User: The site at issue on SsgA, a sporulation protein, sets acidic side chains and arginines beside greasy, aromatic ones. A binder there has to answer charge and cover oily surface at once. I'd like to follow one nanobody through a series of edits.
Target, SsgA: MHALTTPITMRLITGERHTRDLDVAWSYRPDDPCVISLDFRGSGSDAVWELSRDLLAAGVRTPAGEGDVHVSPFDGTRTLIALGGVEGVALLAVRTEELDRFLAATDELVPAGSEHSRIDWDHDLARLLAG
Starting nanobody: QVQLQESGGGLVQAGGSLRLSCAASGRTFSIRIVGWFRQAPGKEREFVAAVQWFGGTTYYADSVKGRFTISRDNAKNTVFLQMNSLKPEDTAVYYCAGVARRYYGPPGGSDTYWGKGTQVTVSS

Predicted structure:
């Protein structure tokens, strides 16, 4: 199954009244069905972040967080994603409409709740036994 | 990061039962499979049982099949090993281990995580 990749503009909040728009490649692979990748390398960073699809979906509606990632409604039209790294927290706003559209496209490929049908469990078992 | 912590070990008479627990914390959404291994003194670590984190399919070593049952409670991020009809040869340190999807590193990778172990002693 082919990966879904879409460029989405995100707004990096760098300070009070200071922002910078970033072109971020959002990707989803049906063979890694719980994960959404955000590729910042086209915006002068060397970072790729991998986020829970379920966390993103939850955070659009009400604040949600796990580990270094927090997602919440920001205003009536944008969703805030906070990414905690070694050098601090990156605060990124994205249009909720674009995020919802991407999530809907991922749901068409692998419906929420059916992710286990796409995971290569034989690979995971072999990894466990080798370890 | 995923952390695994075992509990429920102890001393039990042959023929008895124990239930081990493995509590997962941290980035639990990344977990793919969790299992149990055991190591008796002077022996190599051996596979006991495993369960898919989401799909529920279970796997067992021949030596424990029919006596041990592995299960998972999604709401509590916990895997259980029910051990029945215990024999002295089941005496070992039991380790919980899991394979999880890697984040904050090379994309597409997986890592194996281990608990610290819990002692099970079966007396005759």
């Amino acid at each position: 199954m082919h990966a879904l990749t879409t460029p989405i503009t995100m707004r990096l909040i760098t300070g009070e009244r200071h922002t910078r728009d970033l072109d971020v490649a959002w990707s989803y692979r049906p063979d890694d069905p719980c994960v959404i990748s955000l590729d910042f390398r086209g915006s002068g960073s060397d970072a790729v972040w991998e986020l829970s699809r379920d966390l993103l979906a939850a955070g659009v509606r009400t604040p949600a967080g796990e580990g270094d990632v927090h997602v919440s409604p920001f205003d009536g039209t944008r969703t805030l994603i906070a990414l905690g790294g070694v050098e601090g927290v990156a605060l990124l706003a994205v249009r909720t409409e674009e995020l919802d559209r991407f999530l809907a496209a991922t749901d068409e490929l692998v419906p929420a709740g059916s992710e286990h049908s796409r995971i290569d469990w034989d690979h995971d078992l072999a990894r466990l036994l080798a370890g | 990061q995923v952390q695994l912590q075992e509990s429920g070990g102890g001393l039990v008479q042959a023929g008895g039962s124990l239930r081990l627990s493995c509590a997962a914390s941290g980035r639990t959404f990344s977990i793919r499979i969790v299992g149990w291994f055991r190591q008796a003194p002077g022996k190599e670590r051996e596979f006991v049982a495993a369960v898919q984190w989401f799909g529920g399919t279970t796997y067992y070593a021949d030596s424990v099949k029919g006596r041990f049952t592995i299960s998972r409670d999604n709401a509590k991020n916990t895997v259980f090993l029910q051990m029945n009809s215990l024999k002295p040869e089941d005496t070992a340190v039991y380790y919980c281990a899991g394979v999880a999807r890697r984040y904050y590193g090379p994309p597409g990778g997986s890592d194996t995580y281990w608990g610290k172990g819990t002692q099970v002693t079966v007396s005759s």

Expert: Keep in mind that every structure and outcome here is computed, and none has been tested at the bench. Numbering simply runs along each chain. The starting nanobody has no reliable predicted placement on SsgA, so its contacts can't be read. It is our first working design.

User: Take two edits in CDR2, Gln52Met/Phe54Met. Does this mutant confer improved recognition of the target?

Expert: What Gln52 and Phe54 touch is unknown. No; predicted recognition is about the same, and the working design stays as it was. The methionines have no dependable placement either. Both are flexible and greasy, replacing an amide and an aromatic ring, but nothing visible explains the result.

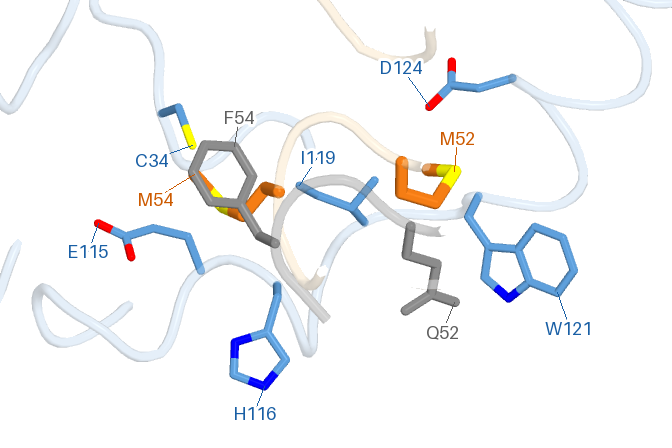
Close-up of Gln52Met and Phe54Met with target residues Cys34, Glu115, His116, Ile119, Trp121 and Asp124; old side chains are gray, new ones orange and the target's blue. Throughout, dashed lines are the polar contacts of just the one model drawn; the discussion ignores those that don't recur across predictions.

User: Next, Arg27Lys/Val34Ser in CDR1 with Tyr104Phe in CDR3. Is this variant a weaker or stronger partner for the target?

Expert: Again, the old residues' contacts can't be seen. Apparently neither, by prediction, so nothing is carried forward. Arg27Lys keeps a positive charge, Val34Ser adds polarity and Tyr104Phe removes a hydroxyl. With the new pose also uncertain, their separate effects stay hidden.

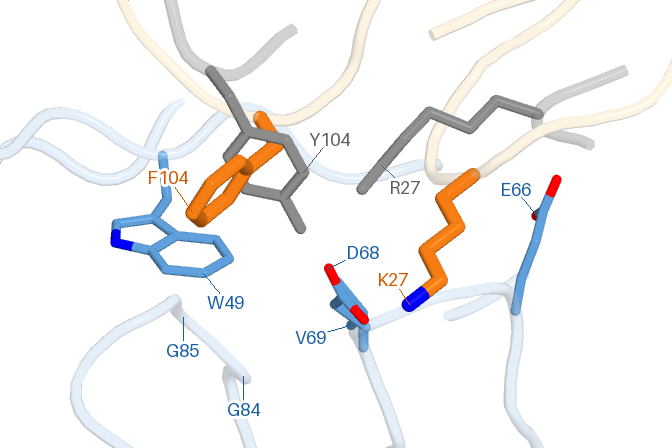
Close-up of Arg27Lys and Tyr104Phe, with target residues Trp49, Glu66, Asp68, Val69, Gly84 and Gly85.

User: Would Arg32Lys in CDR1, joined with Ala50Gln at the start of CDR2, tighten or loosen the grip on the target?

Expert: Neither Arg32 nor Ala50 has a trustworthy contact to lose. Loosen it, the model predicts, so the working design keeps both. Lysine preserves arginine's charge but not its broad, flat head, while glutamine is much larger than alanine. Either could matter; the uncertain new pose can't say which.

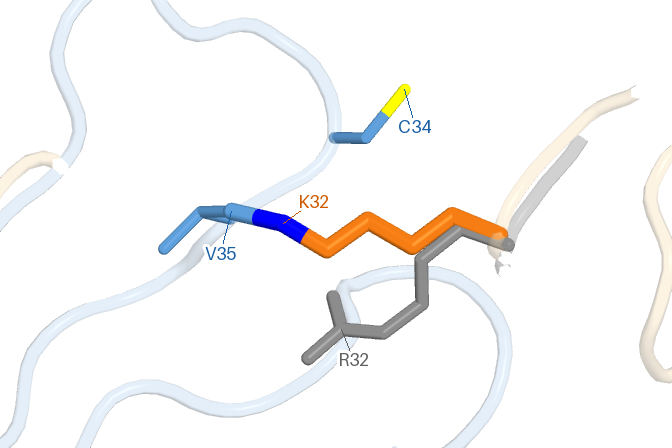
Close-up of Arg32Lys near target residues Cys34 and Val35, with the old binder laid onto the new pose.

User: Is Pro107Ser/Ser110Asn, both in CDR3, a neutral change as far as binding goes?

Expert: The contacts of Pro107 and Ser110 are unresolved. No, it's predicted to be detrimental, and the working design is unchanged. Serine gives up proline's rigidity, and asparagine is bulkier than serine. No clear contacts appear in the mutant, so the cause remains open.

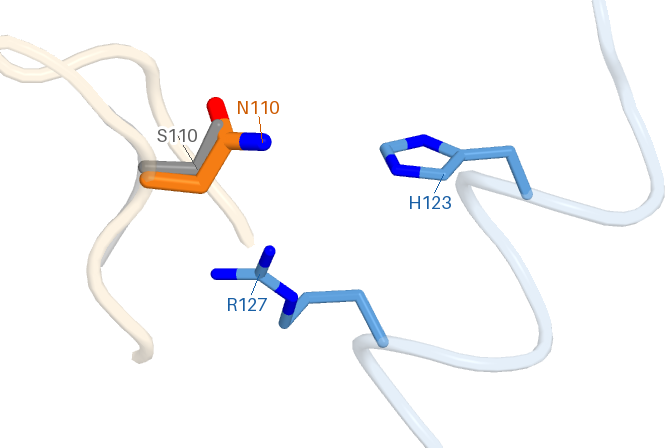
Close-up of Ser110Asn near target residues His123 and Arg127, with the old binder laid onto the new pose.

User: Does Arg32Thr in CDR1 with Gln52Tyr in CDR2 weaken or strengthen binding to the target?

Expert: Here too, the starting contacts are unknown. It weakens predicted binding, and neither edit is kept. The new residues can't be placed with confidence. Threonine does remove arginine's positive charge, a possible cost beside an acidic surface, but the tyrosine arrives at the same time.

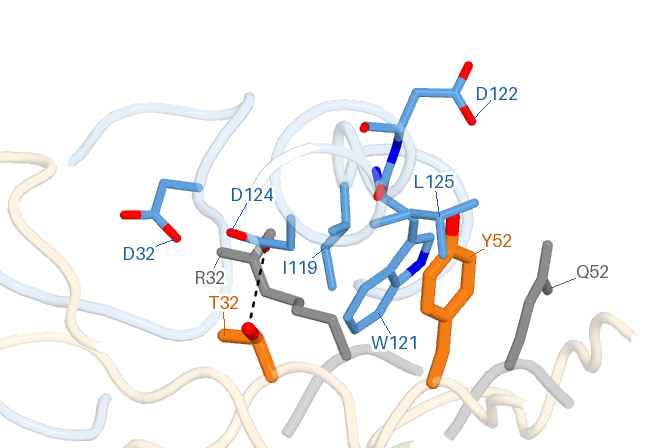
Close-up of Arg32Thr and Gln52Tyr, with target residues Asp32, Ile119, Trp121, Asp122, Asp124 and Leu125.

User: What about aromatic side chains: Phe29Tyr/Arg32Phe in CDR1 and Thr112Trp late in CDR3? Does this mutant confer improved recognition?

Expert: The old residues offer no readable contacts. No, recognition is predicted to worsen, and the working design stands. The new rings have no reliable placement. Once more a charge is lost at residue 32, which may hurt, though three edits share the result.

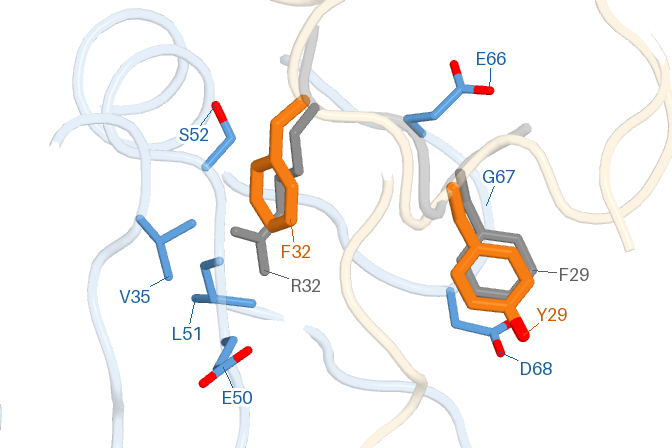
Close-up of Phe29Tyr and Arg32Phe near target residues Val35, Glu50, Leu51, Ser52, Glu66, Gly67 and Asp68, with the old binder laid onto the new pose.

User: Ile33Met in CDR1, Tyr59Asn in CDR2 and Arg101Thr in CDR3 touch all three loops. Is this variant a weaker or stronger partner?

Expert: None of the three has a known contact beforehand. Weaker, it appears from the prediction, so all three originals stay. The mutant's contacts are equally unclear. It loses a ring at 59 and a charge at 101, and the model can't separate those losses.

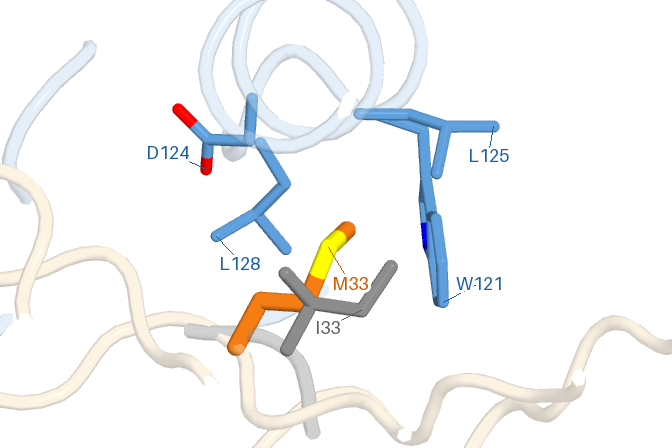
Close-up of Ile33Met, with target residues Trp121, Asp124, Leu125 and Leu128.

User: Would Gly26Pro, at the start of CDR1, with Arg101Lys in CDR3 tighten or loosen the grip?

Expert: We can't tell what Gly26 or Arg101 touches. Loosen it, by prediction, and the working design is retained. No firm contacts emerge. The charge at 101 survives, so stiff proline replacing flexible glycine may be the costlier edit, but that is only a guess.

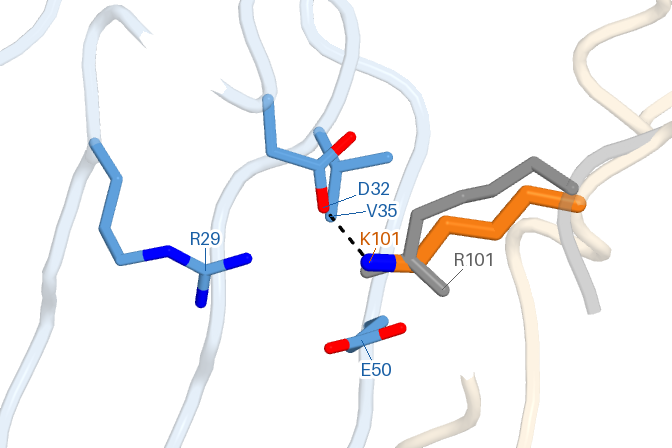
Close-up of Arg101Lys, with target residues Arg29, Asp32, Val35 and Glu50.

User: Is Ser30His in CDR1 with Tyr104Gly/Pro107Asp in CDR3 a neutral change?

Expert: The old contacts remain unreadable. No, it's predicted to be beneficial, and all three edits enter the working design. Now contacts can be read: His30 rests against the target's Cys34, and Gly104 forms a backbone-to-backbone hydrogen bond with Glu50. Asp107 has no lasting contact. Losing the bulky tyrosine may let the loop come close, though the credit is shared.

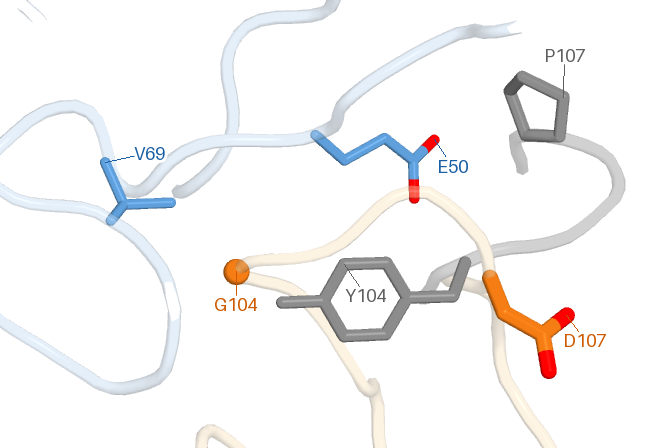
Close-up of Tyr104Gly and Pro107Asp near target residues Glu50 and Val69, with the old binder laid onto the new pose.

User: Does Tyr103Val/Ser110Thr, in that same CDR3, weaken or strengthen binding?

Expert: Tyr103 packs against the target's Ser52 and Glu66 and hydrogen-bonds to Glu66; Ser110 uses its backbone to hydrogen-bond to Arg127. The mutant strengthens predicted binding by a large margin, and both edits are carried forward. Val103 keeps only the packing on Glu66. Thr110 keeps its backbone bond and also packs on Arg127, perhaps through its extra methyl group. Elsewhere, His30 gains a hydrogen bond to Ser52.

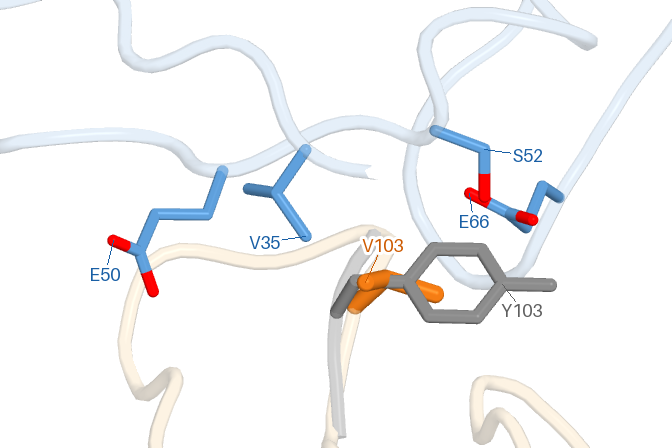
Close-up of Tyr103Val, with target residues Val35, Glu50, Ser52 and Glu66.

User: Now Arg32Ile in CDR1, Gln52Ile in CDR2 and Thr112Gly in CDR3. Does this mutant confer improved recognition?

Expert: Arg32 packs on Ile119 and Asp124 and forms a salt bridge with Asp124. Gln52 lies against Trp121, and Thr112 only grazes Arg127 and Leu128. No, predicted recognition worsens severely, and the working design is kept. None of the replacements has a reliable placement. Isoleucine can't pair with an acid, a likely part of the loss.

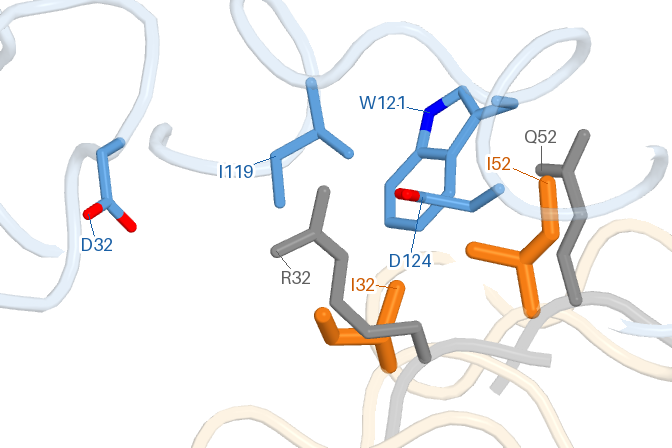
Close-up of Arg32Ile and Gln52Ile, with target residues Asp32, Ile119, Trp121 and Asp124.

User: Gln52Ser in CDR2, with Val103Tyr/Gly105Ser in CDR3, puts tyrosine back at 103. Is this variant a weaker or stronger partner?

Expert: Gln52 packs on Trp121, Val103 on Glu66, and Gly105 shares a backbone-to-backbone hydrogen bond with Glu50. Much weaker, the model predicts, so none is kept. Yet Tyr103 gains packing on Val35, Glu50 and Ser52, plus a hydrogen bond to Glu66, and Ser52 still meets Trp121. Against that, Ser105 loses its backbone bond for glancing contacts, and His30 loses its bond to the target's Ser52. Those losses may contribute, but they don't fully explain the size of the drop.

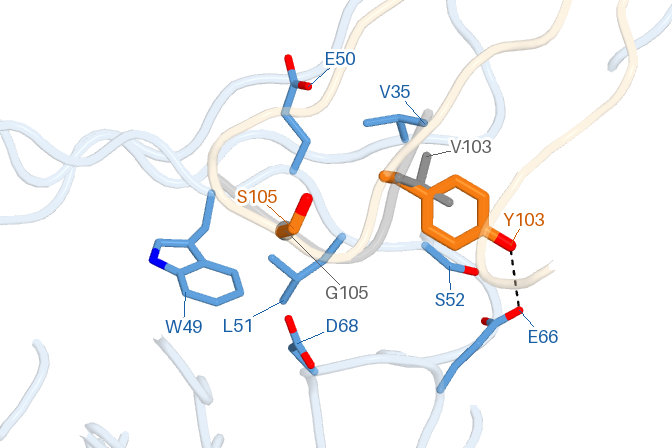
Close-up of Val103Tyr and Gly105Ser, with target residues Val35, Trp49, Glu50, Leu51, Ser52, Glu66 and Asp68.

User: Would Gln52Phe in CDR2, with Gly105Lys/Pro106Met in CDR3, tighten or loosen the grip?

Expert: Gln52 covers Trp121, Gly105 makes its backbone bond to Glu50, and Pro106 packs on Trp49. Loosen it, by a wide predicted margin; the working design is untouched. All three new side chains lack a dependable placement. Lysine's bulk in place of glycine may disturb the loop, but the other edits could be to blame too.

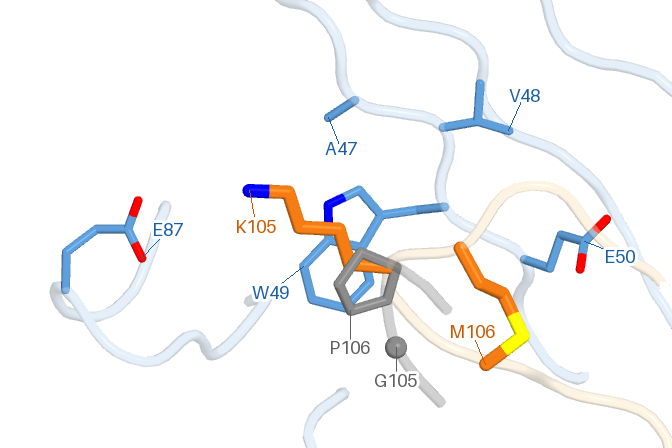
Close-up of Gly105Lys and Pro106Met, with target residues Ala47, Val48, Trp49, Glu50 and Glu87.

User: Three CDR3 glycines change in Gly98Tyr/Gly105Ser/Gly109Tyr. Is that neutral as far as binding goes?

Expert: Gly98 brushes Leu128, Gly109 brushes Glu50, and Gly105 bonds to Glu50 through its backbone. No, it's predicted to be detrimental, and the glycines stay. Ser105 keeps the backbone bond this time, Tyr109 still only brushes Glu50, and Tyr98 finds no stable partner. Two large rings that gain so little may simply crowd the loop.

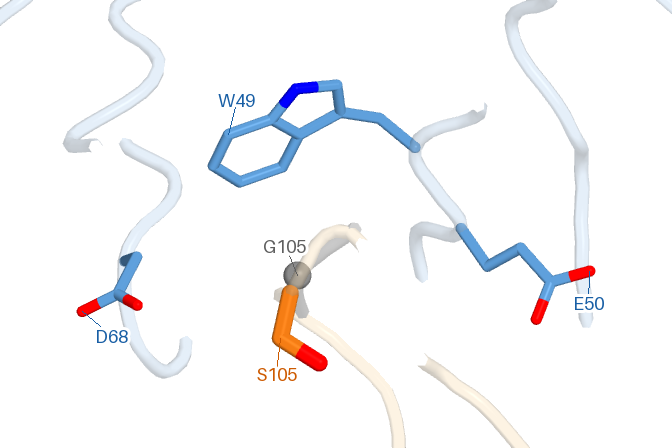
Close-up of Gly105Ser, with target residues Trp49, Glu50 and Asp68.

User: Does Phe54Trp in CDR2 with Gly105Ala in CDR3 weaken or strengthen binding?

Expert: Phe54 packs on His116 and Trp121, while Gly105 holds its backbone bond to Glu50. It weakens predicted binding, so neither edit is adopted. Both local sets of contacts survive. What disappears is farther off: His30's bond to Ser52 and Val103's packing on Glu66. The larger tryptophan may fit less easily, but the contacts don't prove it.

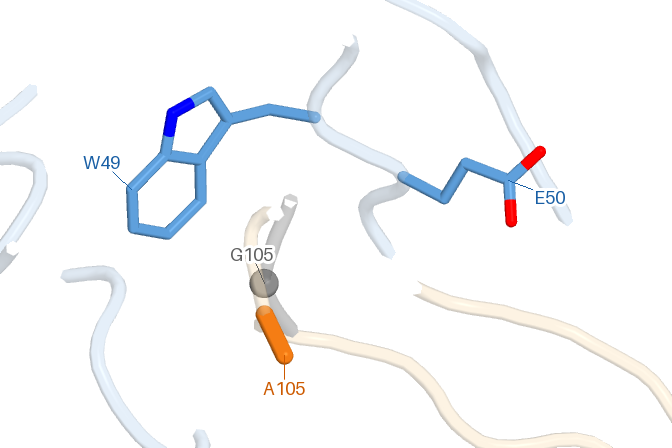
Close-up of Gly105Ala, with target residues Trp49 and Glu50.

User: Arg101Gly/Pro106Asp removes a charge and a greasy ring from CDR3. Does this mutant confer improved recognition?

Expert: Arg101 forms salt bridges with Asp32 and Glu50 and packs on Val35; Pro106 packs on Trp49. Yes, predicted recognition improves, and both edits join the working design. Neither new residue has a lasting contact. Instead the pose shifts, and Phe29 gains packing on Val35, Glu50 and Leu51. His30's bond to Ser52, Ile33's contact with Leu128 and Val103's with Glu66 are lost. Tiny Gly101 may make room for the shift, though this trade doesn't plainly explain the gain.

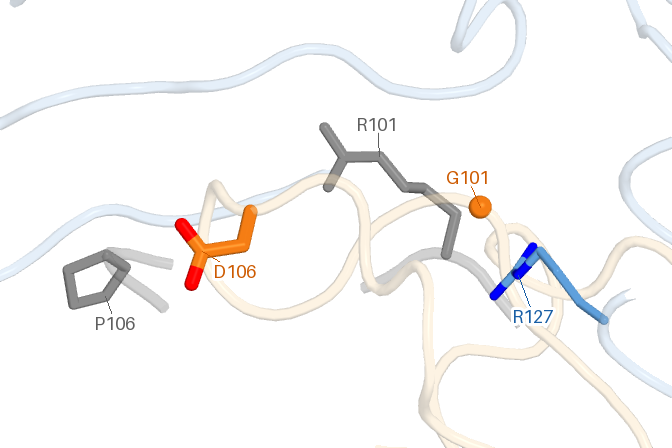
Close-up of Arg101Gly and Pro106Asp near target residue Arg127, with the old binder laid onto the new pose.

User: And Phe54Tyr in CDR2 with Gly105Tyr in CDR3: a weaker or stronger partner?

Expert: Phe54 now packs on Cys34, Glu115, His116, Ile119 and Trp121; Gly105 has no steady contact. Far weaker, by prediction, so the working design remains. Tyr54 keeps only Cys34 and His116, and Tyr105 finds nothing stable. Ile33, Thr57 and Thr110 gain contacts, but Arg32 loses its salt bridge with Asp32, Phe37 its packing on Leu129, and Val99 its packing on Asp124. Tyrosine's polar hydroxyl may suit this largely greasy pocket poorly.

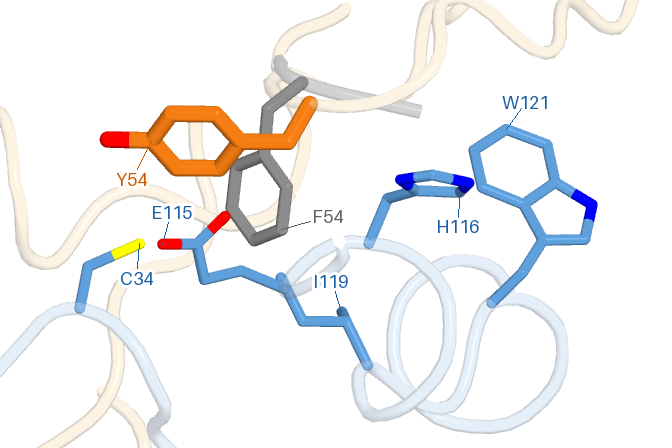
Close-up of Phe54Tyr, with target residues Cys34, Glu115, His116, Ile119 and Trp121.

User: Which design comes out best?

Expert: The one carrying Ser30His, Arg101Gly, Tyr103Val, Tyr104Gly, Pro106Asp, Pro107Asp and Ser110Thr. It is predicted to be far better than the start, with a confident modelled interface.
Final nanobody: QVQLQESGGGLVQAGGSLRLSCAASGRTFHIRIVGWFRQAPGKEREFVAAVQWFGGTTYYADSVKGRFTISRDNAKNTVFLQMNSLKPEDTAVYYCAGVAGRVGGDDGGTDTYWGKGTQVTVSS

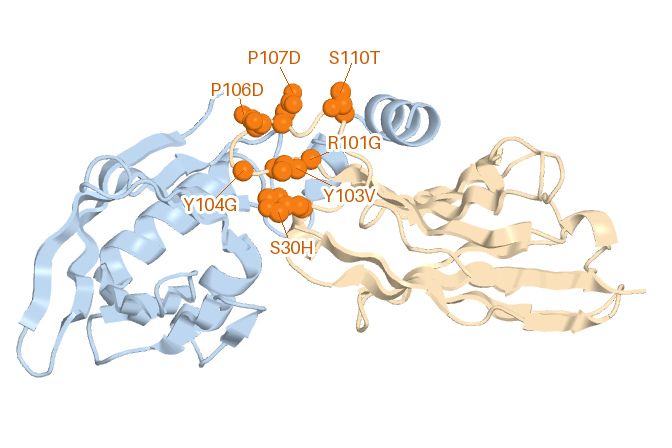
The whole final complex, with the target pale blue, the binder pale orange and the side chains that differ from the start shown as orange spheres.

User: So what does this target want from a binder?

Expert: The predictions favor positive charge for its acids and greasy side chains for its oily helical surface. In CDR1, Arg32 forms salt bridges with Asp32 and Asp124; lysine, threonine, phenylalanine and isoleucine there all came with losses, always alongside other edits. In CDR3, Arg102 pairs with Asp32 and Glu50. His30 hydrogen-bonds to Glu50, and Phe29 packs beside it.

For the greasy part, Phe54 is the anchor, surrounded by Cys34, Ile119 and Trp121. Tryptophan and tyrosine there accompany losses, while methionine, tried before any clear pose, made no difference. Ile33, Tyr59 and Val99 cover the helix around Asp124, Leu125 and Leu128, and framework Phe37 and Phe47 reach Leu129. Gln52 lies on Trp121; no replacement tried there brought a gain.

In CDR3, small is the safer choice at 105: serine, lysine, alanine and tyrosine all appear in weaker mutants, though never alone. Valine at 103 looks better than tyrosine, even with fewer contacts. A charge isn't always worth keeping, either: Arg101 gave way to glycine, together with Pro106Asp, in a predicted gain. So avoid losing the charge at 32, adding polarity at 54 or bulk at 105, and don't judge a mutant by its number of contacts alone.